The starting design is a 123-residue nanobody that sits against the co-chaperonin GroES from Erysipelotrichaceae, using all three CDRs and part of its framework.

Target sequence: MIKPLYDRVLLEKVEVKAQTESGILLPESSKEQPNLAKVIAVGEGKRTKDGTLIPMGVKVNDTVIYKQFAASDVKYEQKDYLIVEMKDILAVVEEDV

Starting design: QLQLQESGPGLVKPSETLSLTCTVSGGKINGKIEFWGWIRQPPGKGLEWIGDIISLGITDYNPSLENRVTISVDTSKNQFSLKLSSVTAADTAVYYCARKAINLKLLNLTIVRGQGTLVTVSS

Here is the predicted structure of the unmutated complex.
Amino acid sequence: MIKPLYDRVLLEKVEVKAQTESGILLPESSKEQPNLAKVIAVGEGKRTKDGTLIPMGVKVNDTVIYKQFAASDVKYEQKDYLIVEMKDILAVVEEDV
Amino acid sequence: QLQLQESGPGLVKPSETLSLTCTVSGGKINGKIEFWGWIRQPPGKGLEWIGDIISLGITDYNPSLENRVTISVDTSKNQFSLKLSSVTAADTAVYYCARKAINLKLLNLTIVRGQGTLVTVSS
Repeated sequence: MIKPLYDRVLLEKVEVKAQTESGILLPESSKEQPNLAKVIAVGEGKRTKDGTLIPMGVKVNDTVIYKQFAASDVKYEQKDYLIVEMKDILAVVEEDV
Repeated sequence: QLQLQESGPGLVKPSETLSLTCTVSGGKINGKIEFWGWIRQPPGKGLEWIGDIISLGITDYNPSLENRVTISVDTSKNQFSLKLSSVTAADTAVYYCARKAINLKLLNLTIVRGQGTLVTVSS
């Protein structure tokens, strides 16, 4: 398992099937995948100058939206992951909205 | 059904601001998690993602354009817009607005795109 350091977050892309509004599947639209990911691991956070820990704003299993070009691609044990800094996570998707 | 239509000037002078509006009908722009965005296709080239606005205020822009691009929403008119400043001939393209909606239960992405509008940058 990759362990992100500081305020970094390990993500795995959420795989979705792209379709038209009428429901026609678009099987070759891998470029249409949204910048949506599941949090796999969370760094310990940054510390301030006086040693106070700045808490992370996400937790494992959150679904998040991240800045599309801010992620670093990481391959580990034949799986593709993303690493982003906390500042590049734009939102946590909540189920009830 | 949801429909998107681009509008704006088809000719823009170099160094000026390209301004387009996408009018949404058959649905509403609201605070839900949906991506309302712009893409473009320069002549003879592939599609280039410009940016999205999410949840009425969260923006994500292509880094190659982010210094010059602003995407905004007017919910009262059910429209969202693109402004691209300091244009050059390289910004000549067909511009499309698009909406991407994700259903996390079904793991699908529904995409609706406008028909596109040609914007030419020329003196």

Residues are numbered sequentially along each chain, without an antibody scheme. In the binder's CDR3, L107, L109 and I111 pair backbone to backbone with target K17 and Q19. CDR1 rests on target P34, I65 and V93, while CDR2 and nearby framework cover the area around target N35, Q68, F69 and L90. All structures and effects described here are computed, and none is confirmed by experiment. Each step is compared with the parent, meaning the best design so far, and every swap is in the binder.

The first step is D60→Y in CDR2. The aspartate hydrogen-bonds to target N35 and the backbone of Q68, and lies against target K67 and L90. Once the swap is made, the predicted interaction is undermined, so the parent stays. The tyrosine rests on target N35 and I65 and bonds to the Y66 backbone, while binder W49 loses target Q68 and F69. The ring probably costs the aspartate's hydrogen bonds and shifts the neighboring framework.

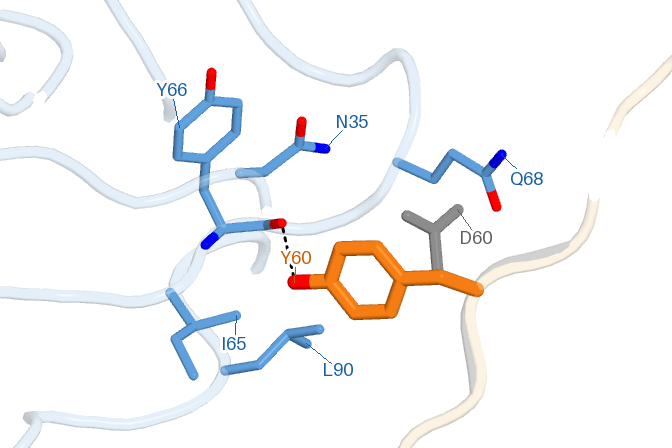
D60→Y near target N35, I65, Y66 and Q68, with the old binder laid onto the new pose; the old side chain is gray, the new one orange and target residues blue. The close-ups each come from a single predicted structure, whose polar contacts are dashed; some don't hold up in repeat predictions, and the text doesn't count them.

Next is L109→V in CDR3, where the leucine touches target V16, A18 and P34 and pairs its backbone with target K17 and Q19. Tighter binding is computed for this swap, and the variant becomes the parent. Valine keeps the same contacts, so these do not explain the gain. Its β-branched side chain may favor the extended backbone that strand pairing needs.

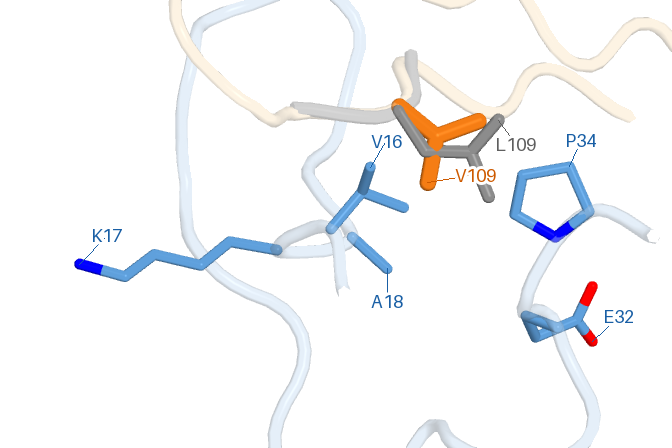
L109→V among target V16, K17, A18 and P34.

In CDR1, I33→L alters a residue that leans on target V93. Relative to the parent, the swap is predicted to favor complex formation, and it is carried forward with V109. Leucine keeps target V93 and also reaches L36. Moving the branch point outward seems to let a side chain of the same size cover more of this hydrophobic patch.

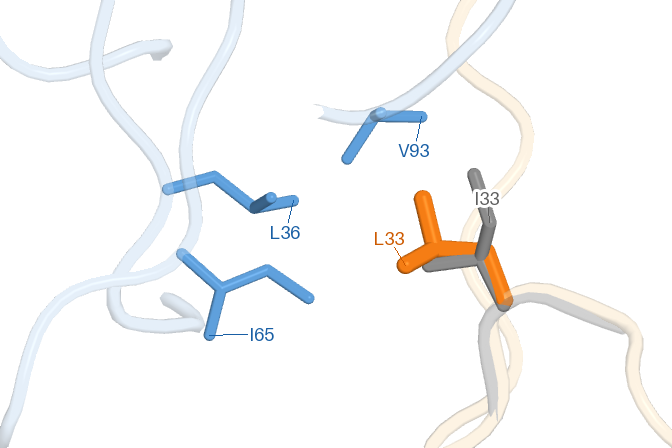
I33→L beside target L36, I65 and V93.

L107→N and I111→V come together in CDR3. The leucine pairs its backbone with target K17; the isoleucine does so with target Q19 and touches L26 and E32. Variant and parent are predicted to bind about the same, and neither swap is kept. The pairing survives, V111 holds the isoleucine's contacts, and N107 adds target V16 and a hydrogen bond to the E15 backbone. Binder K100 also forms a salt bridge with target E32, yet these additions bring no evident net benefit.

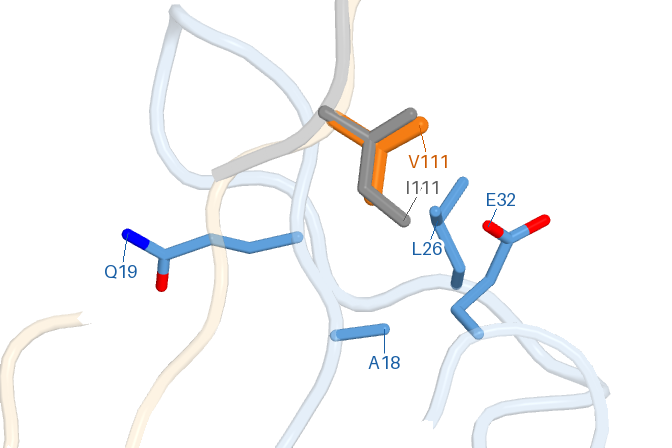
I111→V with target A18, Q19, L26 and E32.

D60→S shortens the side chain that bonds to target N35 and the Q68 backbone. In the model, the swap seems unfavorable to binding, and it is dropped. Serine only grazes those two residues and no longer rests on target K67 or L90. It is probably too short to span the site.

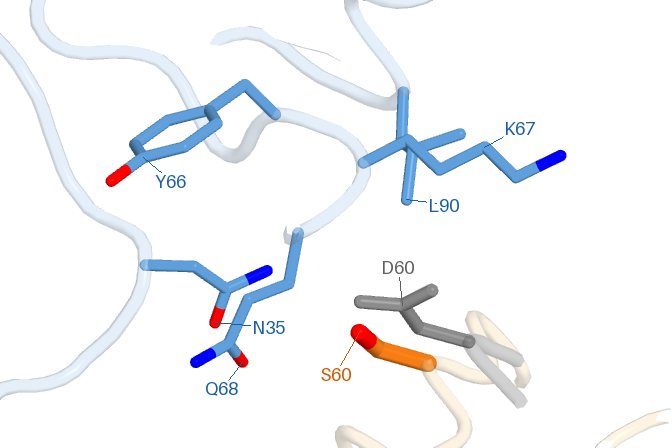
D60→S with target N35, K67, Q68 and L90.

D60→Q puts a longer, neutral amide in place of the same aspartate, amid target N35, K67, Q68 and L90. Its predicted affinity trails that of the parent. Glutamine keeps the hydrogen bonds and the contact with target L90, but loses K67. Hydrogen bonding alone thus seems insufficient, and the aspartate's compact shape or its negative charge near that lysine may matter too.

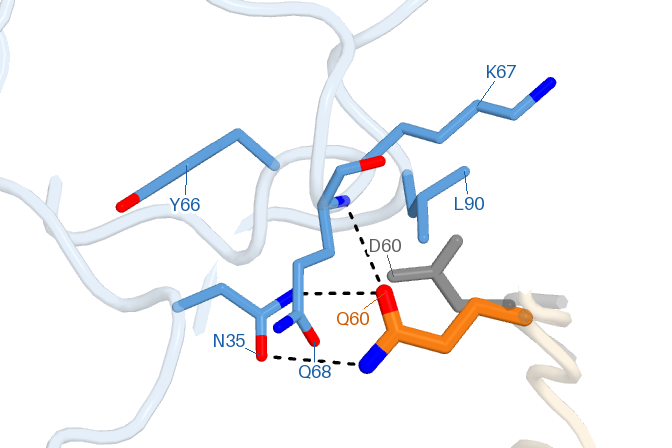
D60→Q amid target N35, Y66, K67, Q68 and L90.

The next step combines I54→Y and T59→Q in CDR2. The isoleucine sits on target I65, and the threonine just brushes target L90. With both swaps made, the modelled interaction weakens. The new residues have the same partners as the old, so local contacts explain little. Farther off, at target E21, binder R99 loses a salt bridge and binder L2 gains a backbone hydrogen bond, which may reflect a shift in how the nanobody sits.

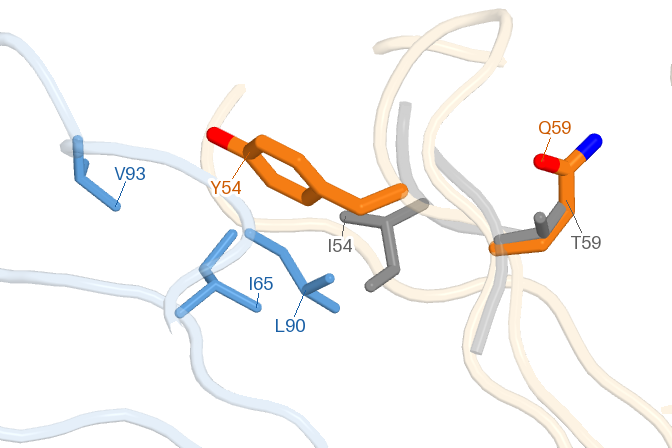
I54→Y and T59→Q near target I65, L90 and V93.

D60→Q is now paired with I102→W. The aspartate bonds to target N35 and Q68, while the CDR3 isoleucine rests on target P34 and L36. Much weaker binding is computed for the pair. Q60 retains only its bond to the target Q68 backbone, W102 still meets target P34 and L36, and binder I54 comes away from target I65. Since glutamine alone costs less, the bulky tryptophan probably adds to the damage by prying the surfaces apart.

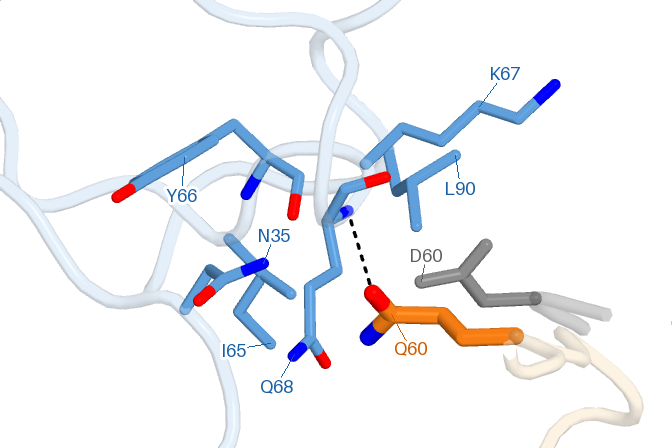
D60→Q in the double variant, near target N35, I65, K67 and Q68.

Two CDR1 swaps follow, L33→F and F35→L. The leucine touches target L36 and V93, and the phenylalanine covers target P34, N35 and I65. Relative to the parent, the pair is predicted to disfavor complex formation. F33 meets target V93 and E94 but misses L36, and L35 holds only target P34. Binder D60 also loses its bond to target N35. Exchanging the ring and the leucine seems to fit this surface less well, though neither swap can be singled out here.

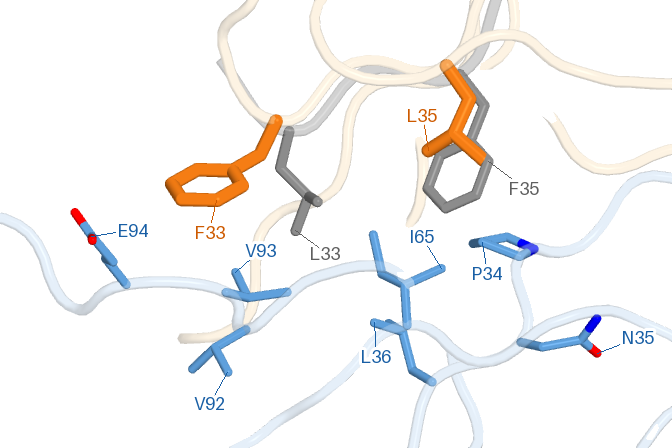
L33→F and F35→L facing target P34, N35, L36, I65, V93 and E94.

L107→Y changes a residue that engages target K17 through its backbone. Set against the parent, the variant is expected to bind about equally, and the leucine stays. Tyrosine keeps the pairing and adds a contact with target V14. As with the earlier asparagine, the backbone appears to matter more than the side chain.

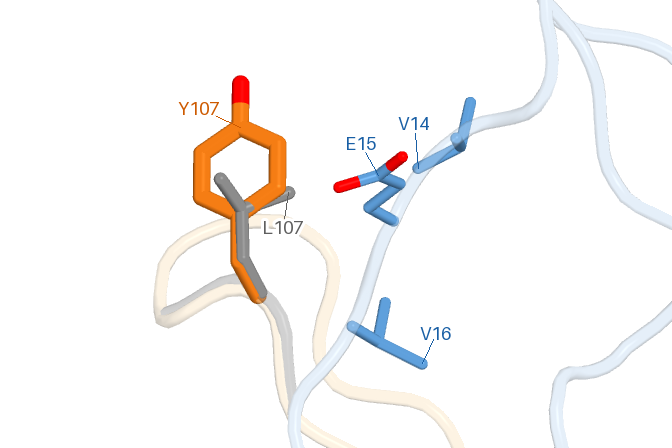
L107→Y alongside target V14, E15 and V16.

D60→W and I111→L are tried together. The aspartate bonds to target N35 and Q68, and the isoleucine pairs with target Q19 while touching L26 and E32. In the model, the combination seems highly unfavorable to binding. No reliable pose emerges, so the new contacts cannot be described. Tryptophan plausibly overfills the aspartate's site, but the leucine may contribute as well.

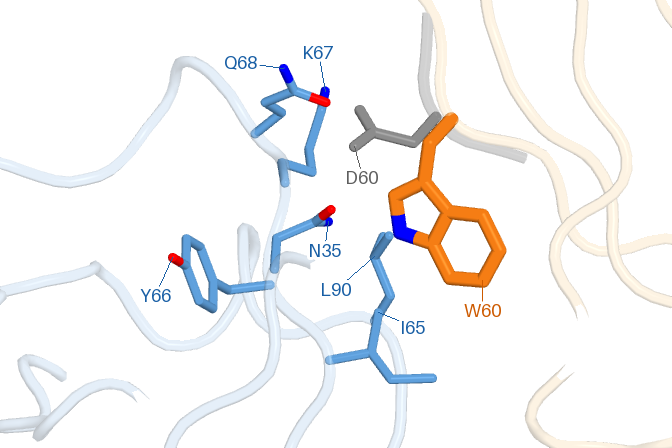
D60→W, with the variant laid onto the parent's pose, near target N35, K67, Q68 and L90.

K100→H replaces a CDR3 lysine that only skims target E32 and Q33. The predicted affinity roughly equals that of the parent, which is retained. Histidine lies against target E32 and hydrogen-bonds to it. The new bond may do little more than repay the cost of taking polar groups out of water.

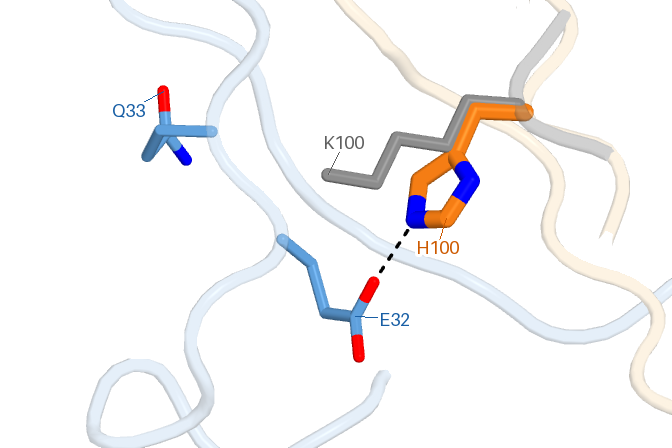
K100→H next to target E32 and Q33.

I111→E puts an acid where the isoleucine touches target L26 and E32 and pairs with Q19. Once it is made, the predicted interaction is undermined. Glutamate has only a glancing contact with target Q19, and the backbone pairing there is gone. A negative charge probably suits neither the target's nonpolar L26 nor its acidic E32.

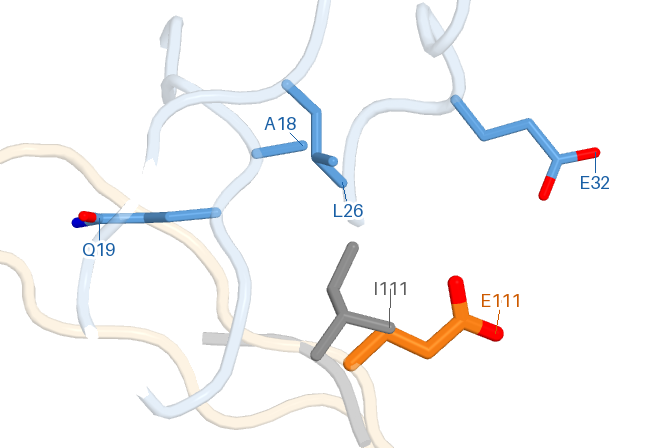
I111→E near target A18, Q19, L26 and E32.

K100→R and I102→V share a step in CDR3. The lysine is at the edge of contact with target E32 and Q33, and the isoleucine rests on target P34 and L36. Tighter binding is computed, and both swaps join the parent. Arginine hydrogen-bonds to the backbone of target E32 and Q33, valine keeps the isoleucine's partners, and binder F35 now reaches target L36. The guanidinium may anchor the loop while the smaller valine makes room for F35, but their contributions are not separated.

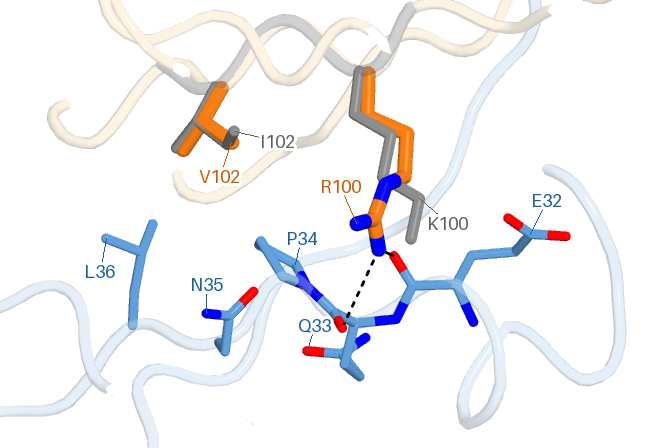
K100→R and I102→V along target E32, Q33, P34 and L36.

L33→F is next tried alone, replacing the leucine that lies on target L36 and V93. Relative to the new parent, it is predicted to disfavor complex formation. Phenylalanine keeps both partners and adds target I65, so lost contacts are not the explanation. The rigid ring may fit the patch less comfortably than leucine does.

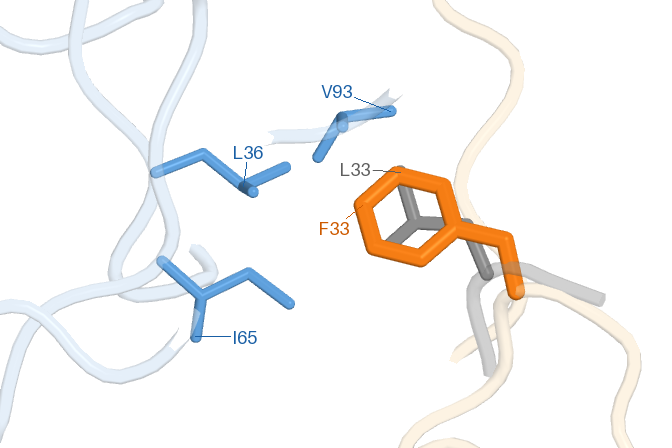
L33→F against target L36, I65 and V93.

N108→I alters a CDR3 residue resting on target Q19. The variant and the parent are predicted to bind about the same, so the asparagine stays. Isoleucine only brushes target V16, K17 and Q19. Binder R100 loses its hydrogen bond to target E32 and binder R113 its salt bridge to that residue, apparently at little cost.

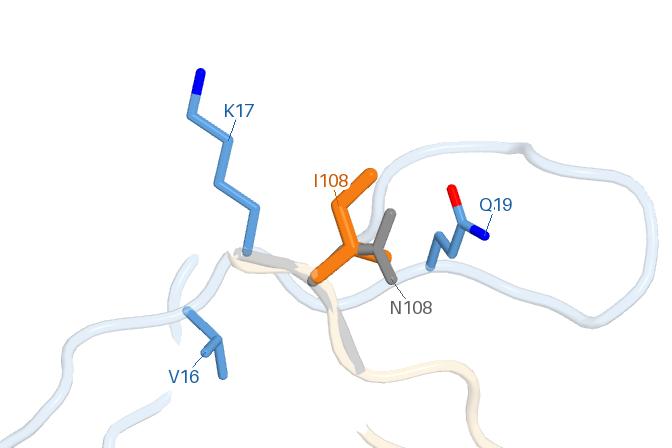
N108→I beside target V16, K17 and Q19.

N108→T puts a small, polar, β-branched residue at that same contact with target Q19. In the model it seems inconsequential for binding, and it is not kept. Threonine preserves the contact, while the same links to target E32 disappear. Position 108 appears to ask little of its side chain.

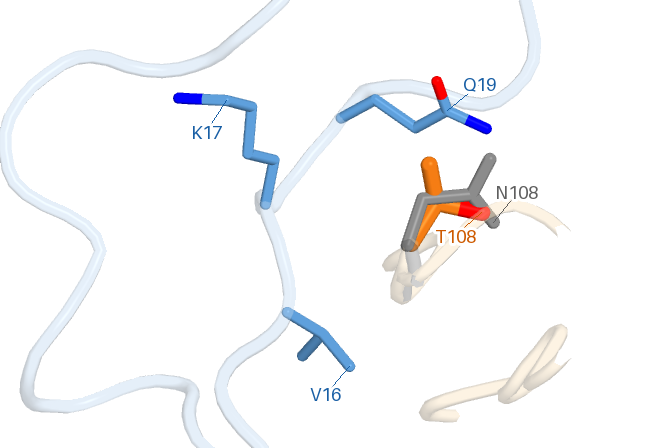
N108→T beside target V16, K17 and Q19.

F35→H and I54→W span CDR1 and CDR2. The phenylalanine covers target P34 and L36, and the isoleucine sits on target I65. The predicted affinity falls far behind the parent's. Histidine hardly reaches target P34 and N35, tryptophan spreads over target N35, L36 and I65, and binder R100 loses its bonds to the target backbone. A more polar ring on a hydrophobic patch, added bulk beside it, or both could be responsible.

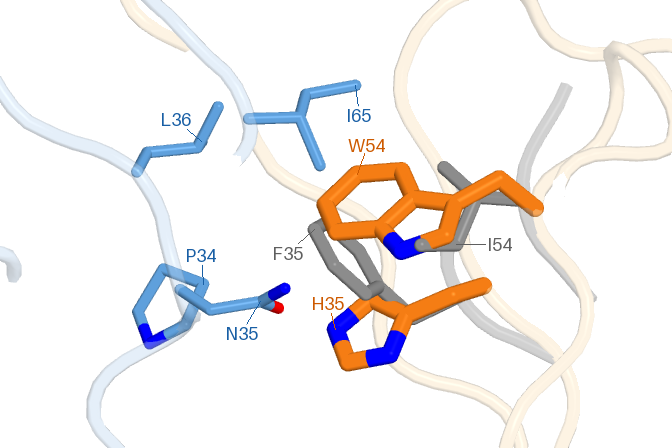
F35→H and I54→W over target P34, N35, L36 and I65.

R100→S is combined with V102→I. The arginine bonds to the backbone of target E32 and Q33, and the valine touches target P34 and L36. Once both are made, the predicted interaction is severely undermined. Serine makes no lasting contact, isoleucine keeps the valine's partners, and binder F35 trades target L36 for I65. Serine probably cannot reach the backbone that arginine holds, though the return of isoleucine may share in the loss.

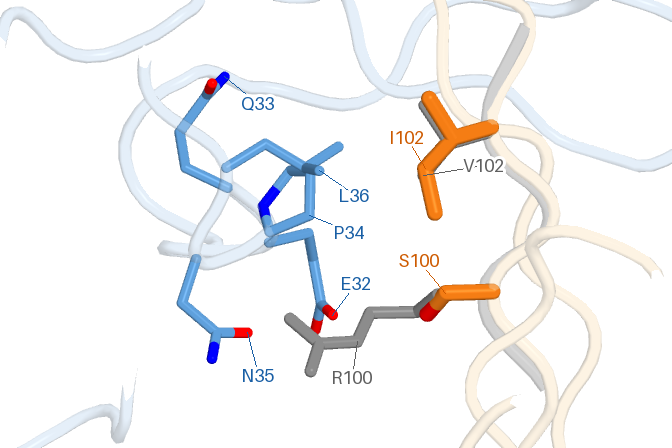
R100→S and V102→I along target E32, Q33, P34 and L36.

The best design overall carries I33→L, K100→R, I102→V and L109→V. It is predicted to bind far better than the start, and its interface is modelled with confidence.

Final design: QLQLQESGPGLVKPSETLSLTCTVSGGKINGKLEFWGWIRQPPGKGLEWIGDIISLGITDYNPSLENRVTISVDTSKNQFSLKLSSVTAADTAVYYCARRAVNLKLLNVTIVRGQGTLVTVSS

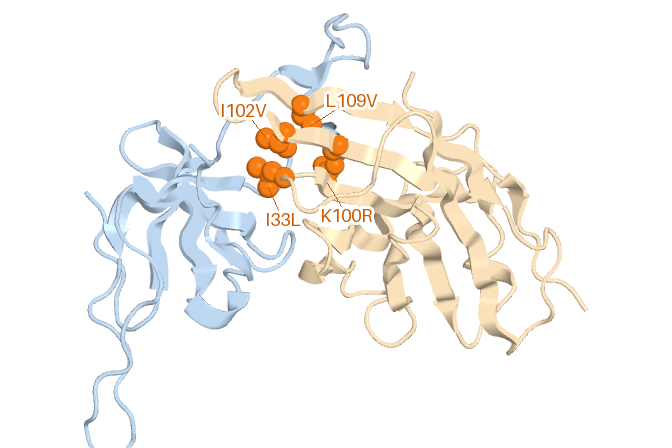
The whole final complex, with the target pale blue, the binder pale orange and the side chains that differ from the start as orange spheres.

Against this target, the predictions favor a CDR3 that pairs its backbone with target K17 and Q19. Valine is preferred to leucine at binder position 109, and position 111 suits a nonpolar, β-branched residue and fares poorly with glutamate. Binder positions 107 and 108 tolerate varied side chains without gaining from them. Over the hydrophobic surface of target P34, L36, I65 and V93, the favored binder set is L33, F35, I54 and V102, the last together with an R100 long enough to reach the backbone of target E32 and Q33. At binder position 60, aspartate outranks every replacement tried, probably because it is compact and acidic and bridges target N35 and Q68 beside K67.

The predictions argue against replacing binder D60 or placing a phenylalanine at position 33. On the less direct evidence of paired swaps, they also disfavor giving up binder F35, shortening R100 to serine, and putting large aromatics at 54 or 102. Added contacts often bring no predicted gain, and a close fit seems to count for more than side-chain size.